Substitutions in a nanobody designed against TerB

The target is the tellurite resistance protein TerB: MFGMFKKKARKAVAEVKKMENRDAVEATVWGAYAIAYADGTCDAKEIAVLEKTISALPAFSPFAGEVAQMSSNIRARYEASPRSANAQAYRELSDVAGTSDAVDVLCLCLDIADQDGIGEEEEVTLKKIAQSLQLSLDQYL

The starting binder is a nanobody, numbered sequentially along its chain: QVQLVESGGALVQPGGSLRLSCAASGFTVRDRAMRWYRQAPGKEREWVAGMTPRTGRTSYEDSVKGRFTISRDDARNTVYLQMNSLKPEDTAVYYCNVFVNREYWGQGTQVTVSS

Backbone model:
């Protein structure tokens, strides 16, 4: 597998393009939490790191004033029920399918997952994210 | 099996219009994100337009906004690309695209804009 090709494409997208669509930003935040909960649980320290990562993404700067509230709302859903929250996450991602933002959402989710290396549980989750966006994951790995 | 067949490509003058069709079988176009791509000579294939499942919200690459319109006819299981105010830089092979269980492409239809 040629990880250099996928990493170059993801980094270029994140560094150049700012997201202009609130629903696409929110879908990415949903995807980030699905990845964080890929093995079923996520502790408070891991959540704090995730939320710092999300808030620092340059792609989200047009919505910097809203990202904290998105994270807080989504975190509350995951704390109440990870299974129900995952179902919502994939619905929110599917609403981005076919838009100009879909590739950016997938690439940002891959970048977030790749920070600590992509394990087996994260790969399963990334496949579900890609399927919801109706994109071929293999083209971006 | 999933199949996409594009048609409607032609030679047109700058400022002209064309409507491309993508006849789909093996899946319901309403249930999938439907996309148009194009590939100009010597260039990589690029995304042009897309439509979300069900609600049919549309989006476009910046260079075609206001000139191109993607639409779908659910009864005929067909997707269209209306191309107005055509320019020489729109010259390309145009492809319809869908993901079902994997990515599928049509064979493409040639659009040539030349005076």
């Amino acid at each position: 597998m040629f990880g250099m090709f996928k990493k170059k494409a993801r980094k270029a997208v994140a560094e150049v393009k700012k997201m202009e669509n609130r629903d696409a930003v929110e879908a990415t935040v949903w995807g980030a939490y699905a990845i964080a909960y890929a093995d079923g649980t996520c502790d408070a320290k891991e959540i704090a790191v995730l939320e710092k990562t999300i808030s620092a993404l340059p792609a989200f700067s047009p919505f910097a004033g809203e990202v904290a509230q998105m994270s807080s709302n989504i975190r509350a859903r995951y704390e109440a029920s990870p299974r129900s929250a995952n179902a919502q996450a994939y619905r929110e991602l599917s609403d981005v399918a076919g838009t100009s933002d879909a590739v950016d959402v997938l690439c940002l989710c891959l970048d977030i997952a790749d920070q600590d290396g992509i394990g087996e549980e994260e790969e399963v989750t990334l496949k579900k994210i890609a399927q919801s966006l109706q994109l071929s994951l293999d083209q971006y790995l | 099996q999933v199949q996409l067949v594009e048609s409607g490509g032609a030679l047109v003058q700058p400022g002209g219009s064309l409507r491309l069709s993508c006849a789909a079988s093996g899946f319901t176009v309403r249930d999938r994100a439907m996309r148009w791509y194009r590939q100009a000579p010597g260039k990589e294939r690029e995304w042009v337009a897309g439509m979300t499942p069900r609600t049919g919200r549309t989006s476009y690459e910046d260079s075609v906004k206001g000139r191109f319109t993607i639409s779908r006819d659910d009864a005929r299981n067909t997707v269209y690309l209306q191309m107005n105010s055509l320019k020489p830089e729109d010259t390309a092979v145009y492809y319809c695209n869908v993901f079902v269980n994997r990515e599928y492409w049509g064979q493409g239809t040639q659009v040539t804009v030349s005076s």

Every structure here is predicted, and every change in binding comes from a computational assessment of those structures, not from measurement.

Trial 1. Is asparagine in place of the binder's Ala33, in CDR1, likely to harm binding?

Prediction: Yes, likely very harmful. In the parent sequence, meaning the best design so far, alanine rests against target Ala97 and Gln134, and its backbone hydrogen-bonds to Gln134. With asparagine, the binder cannot be placed reliably. The larger, polar side chain probably does not fit so close to the target.

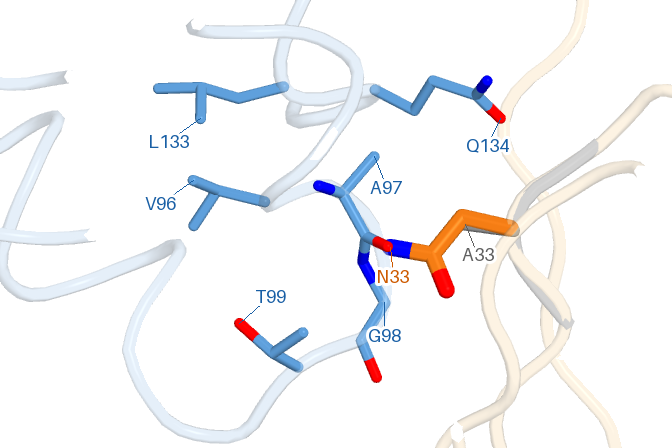
Asparagine (new side chain, orange) in place of Ala33 (old side chain, gray), laid onto the parent's pose, with target residues including Ala97 and Gln134 in blue. The close-ups each come from a single predicted structure, whose polar contacts are dashed; only those that persist from model to model count as bonds in the text.

Trial 2. Is binding worse or better with serine in place of Asp31, in CDR1?

Prediction: Worse. Aspartate only grazes target Gln134, yet the serine variant has no dependable binding position. The substitution removes a negative charge and shortens the side chain, but so faint a contact does not explain the loss.

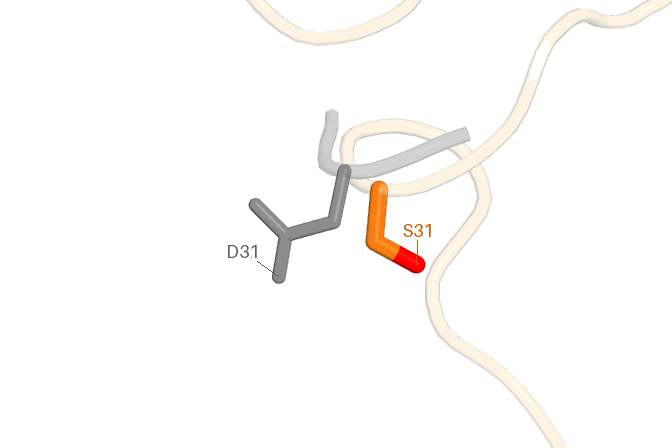
Serine in place of Asp31, with no target residue close enough to draw.

Trial 3. Does glycine in place of Asn101, in CDR3, weaken the interaction with the target?

Prediction: No, the interaction is essentially unaffected. Neither residue keeps a steady contact with TerB, which may be why the side chain is dispensable. Binder Ser59 gains a hydrogen bond to target Ser100 without any clear overall benefit, and the parent sequence keeps Asn101.

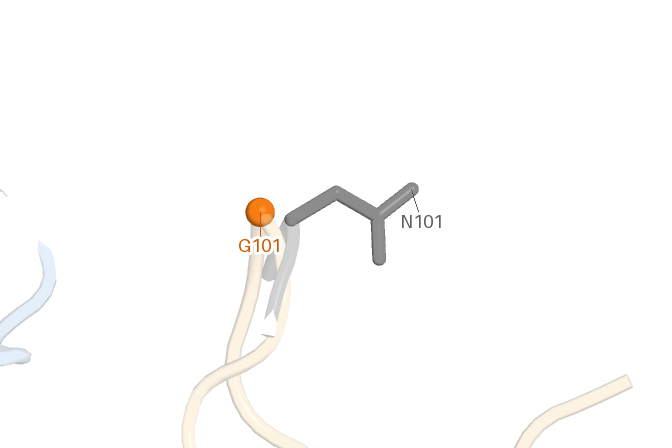
Glycine in place of Asn101, with no target residue near enough to show.

Trial 4. Where does histidine in place of Glu103, in CDR3, leave binding relative to the parent sequence?

Prediction: Far behind. Glutamate hydrogen-bonds to target Gln139, whereas histidine leaves the arrangement of the complex uncertain. Histidine can form hydrogen bonds too, but its mostly neutral ring seems a poor replacement for a negatively charged carboxylate.

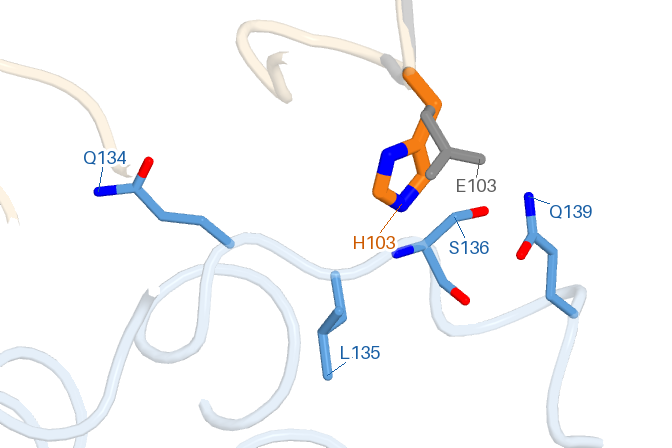
Histidine in place of Glu103, laid onto the parent's pose beside target Gln134, Leu135, Ser136 and Gln139.

Trial 5. Is there any binding benefit from arginine in place of Gly50, in CDR2?

Prediction: None; it is a large liability. Glycine lightly touches Gly98 in a target loop, and no convincing complex emerges with arginine. A long, charged side chain where there was none probably obstructs the approach of that loop.

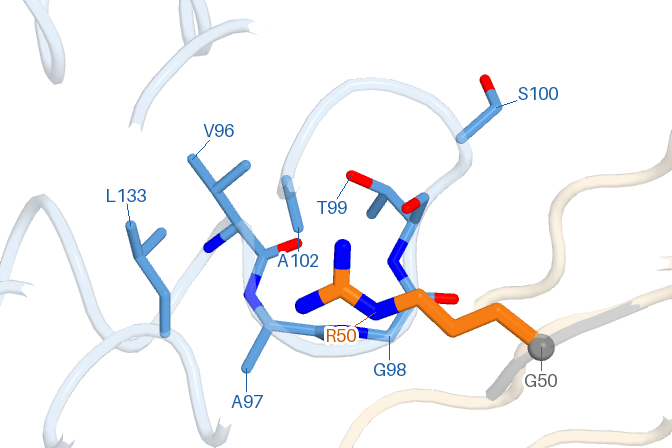
Arginine in place of Gly50, laid onto the parent's pose, with target residues including Gly98, Thr99 and Ser100.

Trial 6. Is aspartate in place of the binder's Gly50 expected to strengthen or weaken binding?

Prediction: Weaken it, though less than arginine does. Glycine's glancing contact with target Gly98 gives way to an uncertain placement of the binder. Since both charges fare poorly, lack of room is a likelier cause than the sign of the charge.

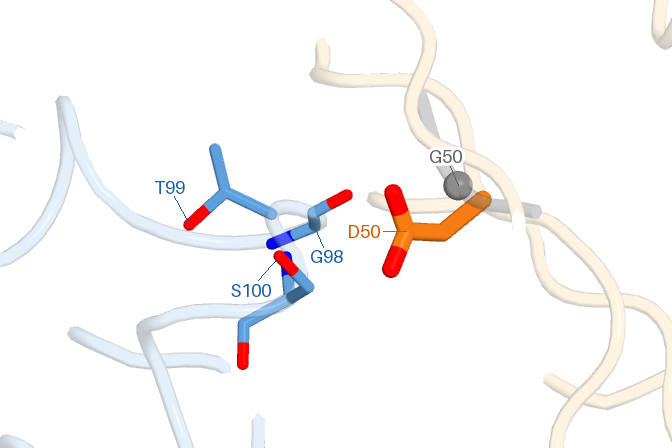
Aspartate in place of Gly50, with target Gly98, Thr99 and Ser100.

Trial 7. Is asparagine in place of Arg57, in CDR2, likely to be harmful to binding?

Prediction: Yes, likely harmful. Arginine hydrogen-bonds to the backbone of target Asp95, and the variant does not dock convincingly. Asparagine can also donate a hydrogen bond, but it is neutral and much shorter, so it may fail to reach that backbone.

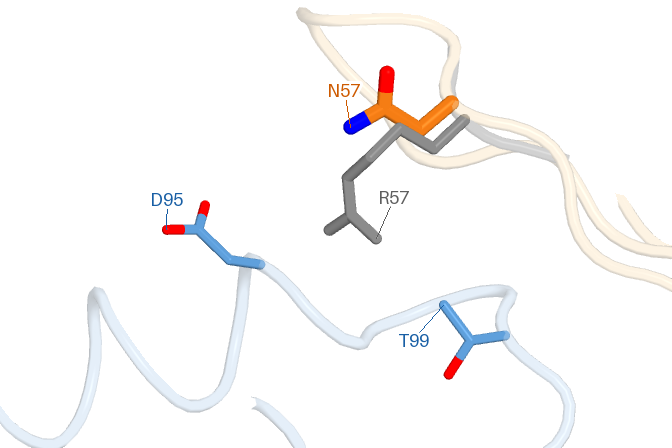
Asparagine in place of Arg57, with target Asp95 and Thr99.

Trial 8. Does binding get worse or better with leucine in place of Phe99, in CDR3?

Prediction: Worse. Phenylalanine lies against target Gln134, Leu135 and Ser136, while the leucine variant has no well-defined position on TerB. Leucine is still hydrophobic, which suggests that the broad, flat face of the ring matters for covering this loop.

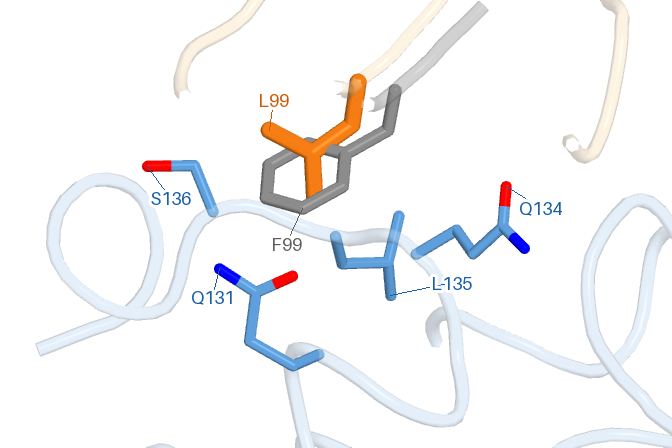
Leucine in place of Phe99, with target Gln131, Gln134, Leu135 and Ser136.

Trial 9. Does phenylalanine in place of the binder's Gly50 weaken the interaction?

Prediction: Yes, greatly. Glycine allows a light touch on target Gly98, but with phenylalanine the modelled complex becomes unreliable. An uncharged ring fails as the charged side chains do, which supports crowding as the cause.

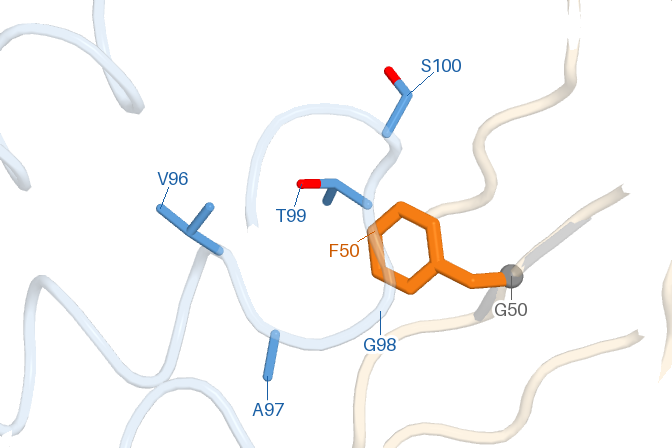
Phenylalanine in place of Gly50, laid onto the parent's pose beside target Val96 through Ser100.

Trial 10. With serine in place of Arg35, in CDR1, where does binding stand against the parent sequence?

Prediction: Behind it. Arginine hydrogen-bonds to the backbone of target Leu133 and Gln134, and no trustworthy arrangement is found with serine. Arginine's guanidinium group can donate to neighbouring carbonyls at once, a span that a short hydroxyl side chain is unlikely to match.

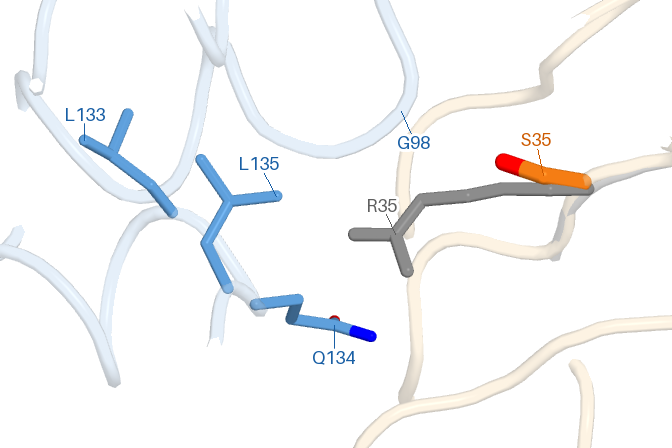
Serine in place of Arg35, with target Gly98, Leu133, Gln134 and Leu135.

Trial 11. Does binding gain anything from serine in place of Arg32, in CDR1?

Prediction: Yes, a benefit is expected, and this variant becomes the parent sequence. Serine, like arginine, only brushes target Gln134. The new hydrogen bonds lie elsewhere: from the backbone of binder Asp31 to target Gln134, from binder Ser59 to target Ser100, and from the backbone of binder Val100 to target Gln131. Removing a bulky side chain may let the surrounding loops settle closer. The Ser59 bond also appears in the neutral third trial, so it is unlikely to explain the gain alone.

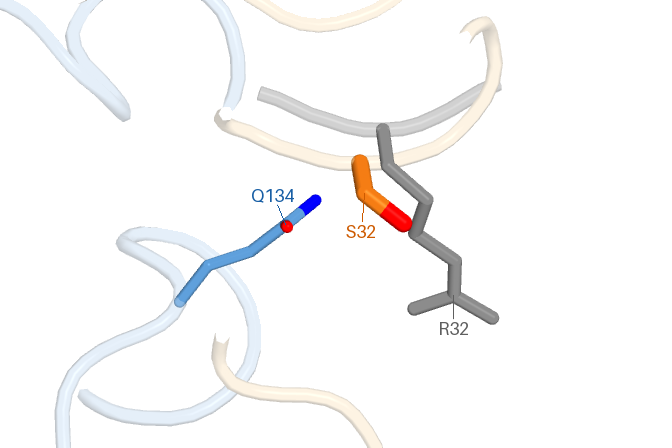
Serine in place of Arg32, with target Gln134.

Trial 12. Is histidine in place of the binder's Phe99 predicted to strengthen or weaken binding?

Prediction: Weaken it greatly, compared with the parent sequence that now carries Ser32. Phenylalanine covers target Gln134, Leu135 and Ser136, whereas histidine yields no credible complex. It keeps an aromatic ring but is smaller and more polar. Taken with leucine, this suggests that the site needs both a broad ring and a nonpolar surface.

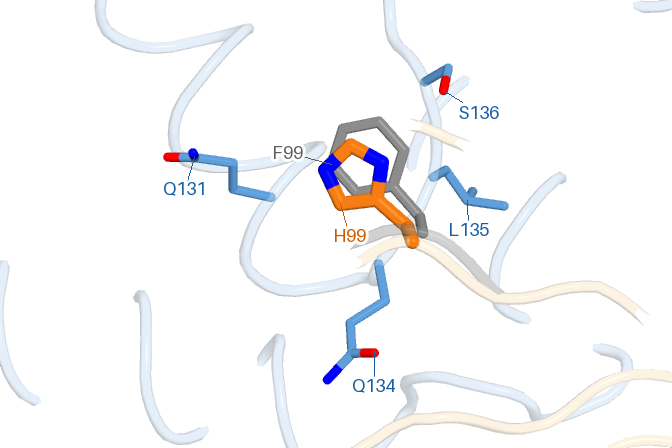
Histidine in place of Phe99, with target Gln131, Gln134, Leu135 and Ser136.

Trial 13. Is leucine in place of the binder's Ala33 likely to hurt binding?

Prediction: Yes, likely by a large margin. Alanine's fit against target Ala97 and Gln134, with its backbone hydrogen bond, gives way to a doubtful placement. Nonpolar leucine fares as poorly as polar asparagine, pointing to size as the problem.

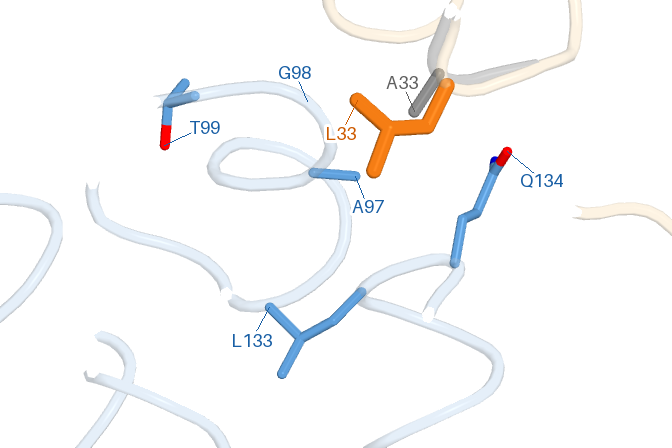
Leucine in place of Ala33, laid onto the parent's pose, with target residues including Ala97 and Gln134.

Trial 14. Is binding better or worse with tyrosine in place of the binder's Arg57?

Prediction: Much worse. Arginine reaches the backbone of target Asp95, but the tyrosine variant cannot be positioned with confidence. Tyrosine holds its hydroxyl on a rigid ring and, like asparagine, lacks the flexible reach and positive charge that appear to suit this spot.

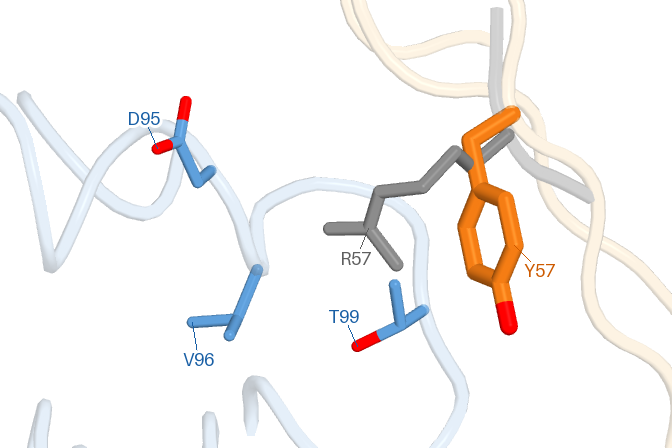
Tyrosine in place of Arg57, with target Asp95, Val96 and Thr99.

Trial 15. Does aspartate in place of the binder's Glu103 weaken the interaction?

Prediction: No, the modelled interaction tightens, and Asp103 joins Ser32 in the parent sequence. Both acids hydrogen-bond to target Gln139, so the contacts do not explain the gain. Aspartate keeps the carboxylate that histidine lacks, and its shorter side chain may give up less freedom on binding.

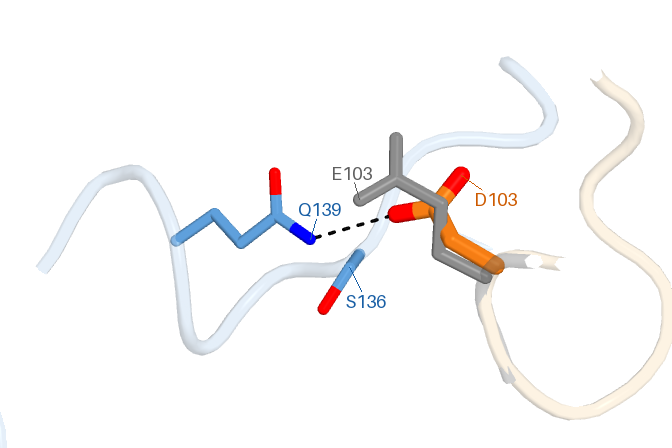
Aspartate in place of Glu103, with target Ser136 and Gln139.

Trial 16. Where does serine in place of Met51, in CDR2, put binding relative to the parent sequence?

Prediction: Ahead, and the substitution is carried forward. Met51 shares a backbone-to-backbone hydrogen bond with target Gly98 in the starting design, but in the current parent it only skims Ala97 and Gly98, as does serine. The smaller residue might help CDR2 settle, though these unchanged contacts offer no direct explanation.

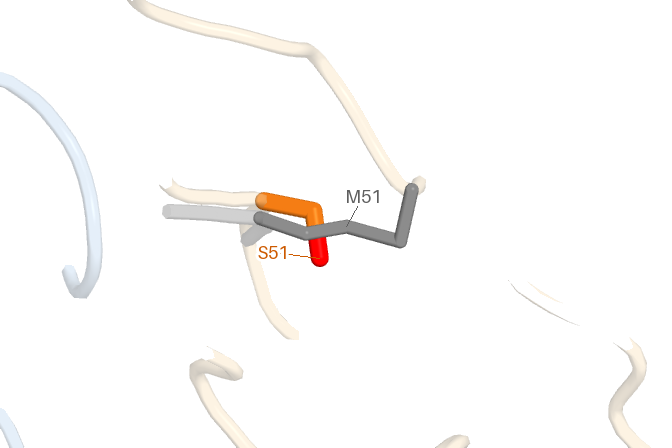
Serine in place of Met51, with no target residue close enough to draw.

Trial 17. Is there any binding benefit from threonine in place of the binder's Gly50?

Prediction: None; it is a severe liability. Glycine still just touches target Gly98, and threonine leaves the binding position unresolved. Even this modest, branched side chain seems too much for the available space.

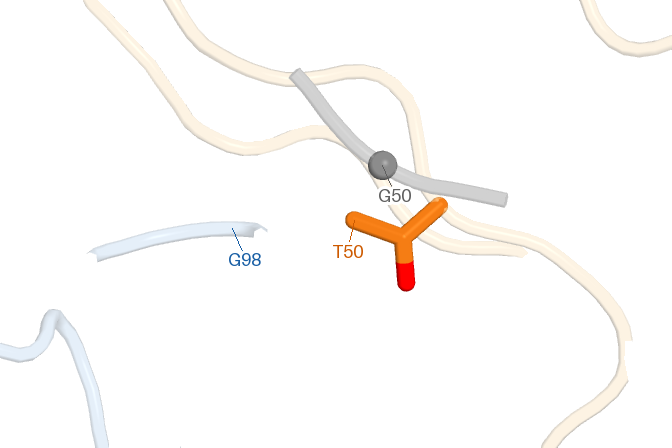
Threonine in place of Gly50, with target Gly98.

Trial 18. Is methionine in place of the binder's Ala33 expected to strengthen or weaken binding?

Prediction: Weaken it greatly. Alanine nestles against target Ala97 and Gln134, while methionine gives no reliable complex. Flexibility does not rescue a larger side chain, perhaps because added bulk prevents the close approach needed for the backbone hydrogen bond to Gln134.

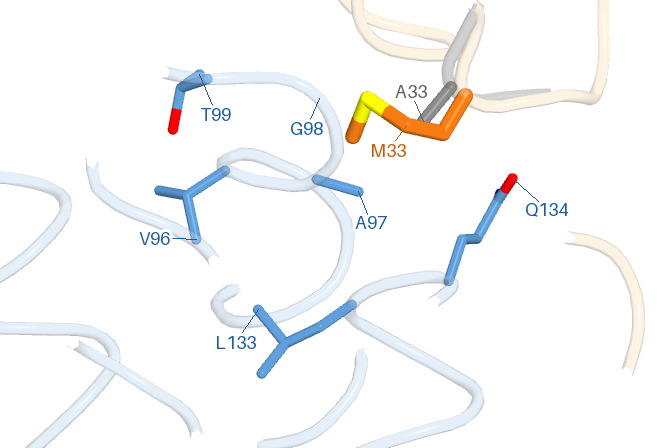
Methionine in place of Ala33, laid onto the parent's pose, with target residues including Ala97 and Gln134.

Which design is best overall?

It has serine in place of Arg32, serine in place of Met51 and aspartate in place of Glu103: QVQLVESGGALVQPGGSLRLSCAASGFTVRDSAMRWYRQAPGKEREWVAGSTPRTGRTSYEDSVKGRFTISRDDARNTVYLQMNSLKPEDTAVYYCNVFVNRDYWGQGTQVTVSS

Its predicted binding is far better than that of the starting design, and its interface is modelled with moderate confidence. Binder Pro53 now rests on target Ala97, and binder Arg54 hydrogen-bonds to target Ser94. Binder Asp62 lies near target Glu20, a possible repulsion between like charges. The bond from binder Asp103 to target Gln139 does not show in this final model, so that contact is uncertain.

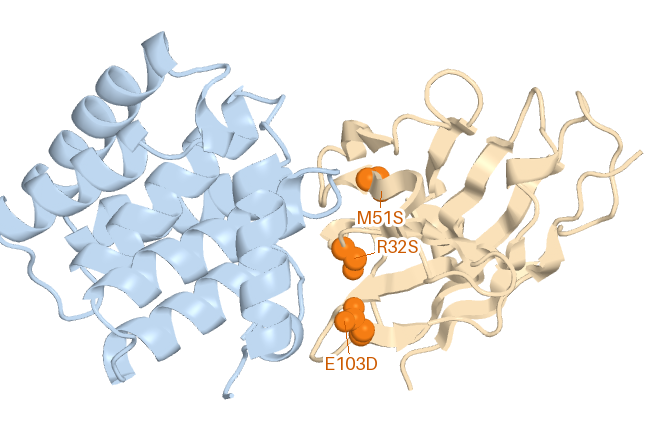
The whole final complex, with the target pale blue, the binder pale orange and the side chains that differ from the start as orange spheres.

What does TerB want from a binder?

The predictions favor a close fit against two target stretches, Ser94 to Ser100 and Gln131 to Ser136, with many hydrogen bonds involving backbone atoms. On the binder, they favor long arginine donors at 35 and 57 to reach the target backbone, a nonpolar aromatic ring at 99, and minimal bulk in the form of alanine at 33 and glycine at 50. Aspartate is preferred to serine at 31, and to glutamate or histidine at 103. Small serines are preferred to the original long side chains at 32 and 51, where direct contact is slight. Binder Trp47 and Ser59 also meet the target around Thr99 and Ser100, though no trial tests them.

The predictions argue against enlarging binder positions 33 or 50 whatever the polarity, replacing the arginines at 35 or 57 with neutral donors, removing the acids at 31 or 103, and trading Phe99 for a smaller or more polar side chain.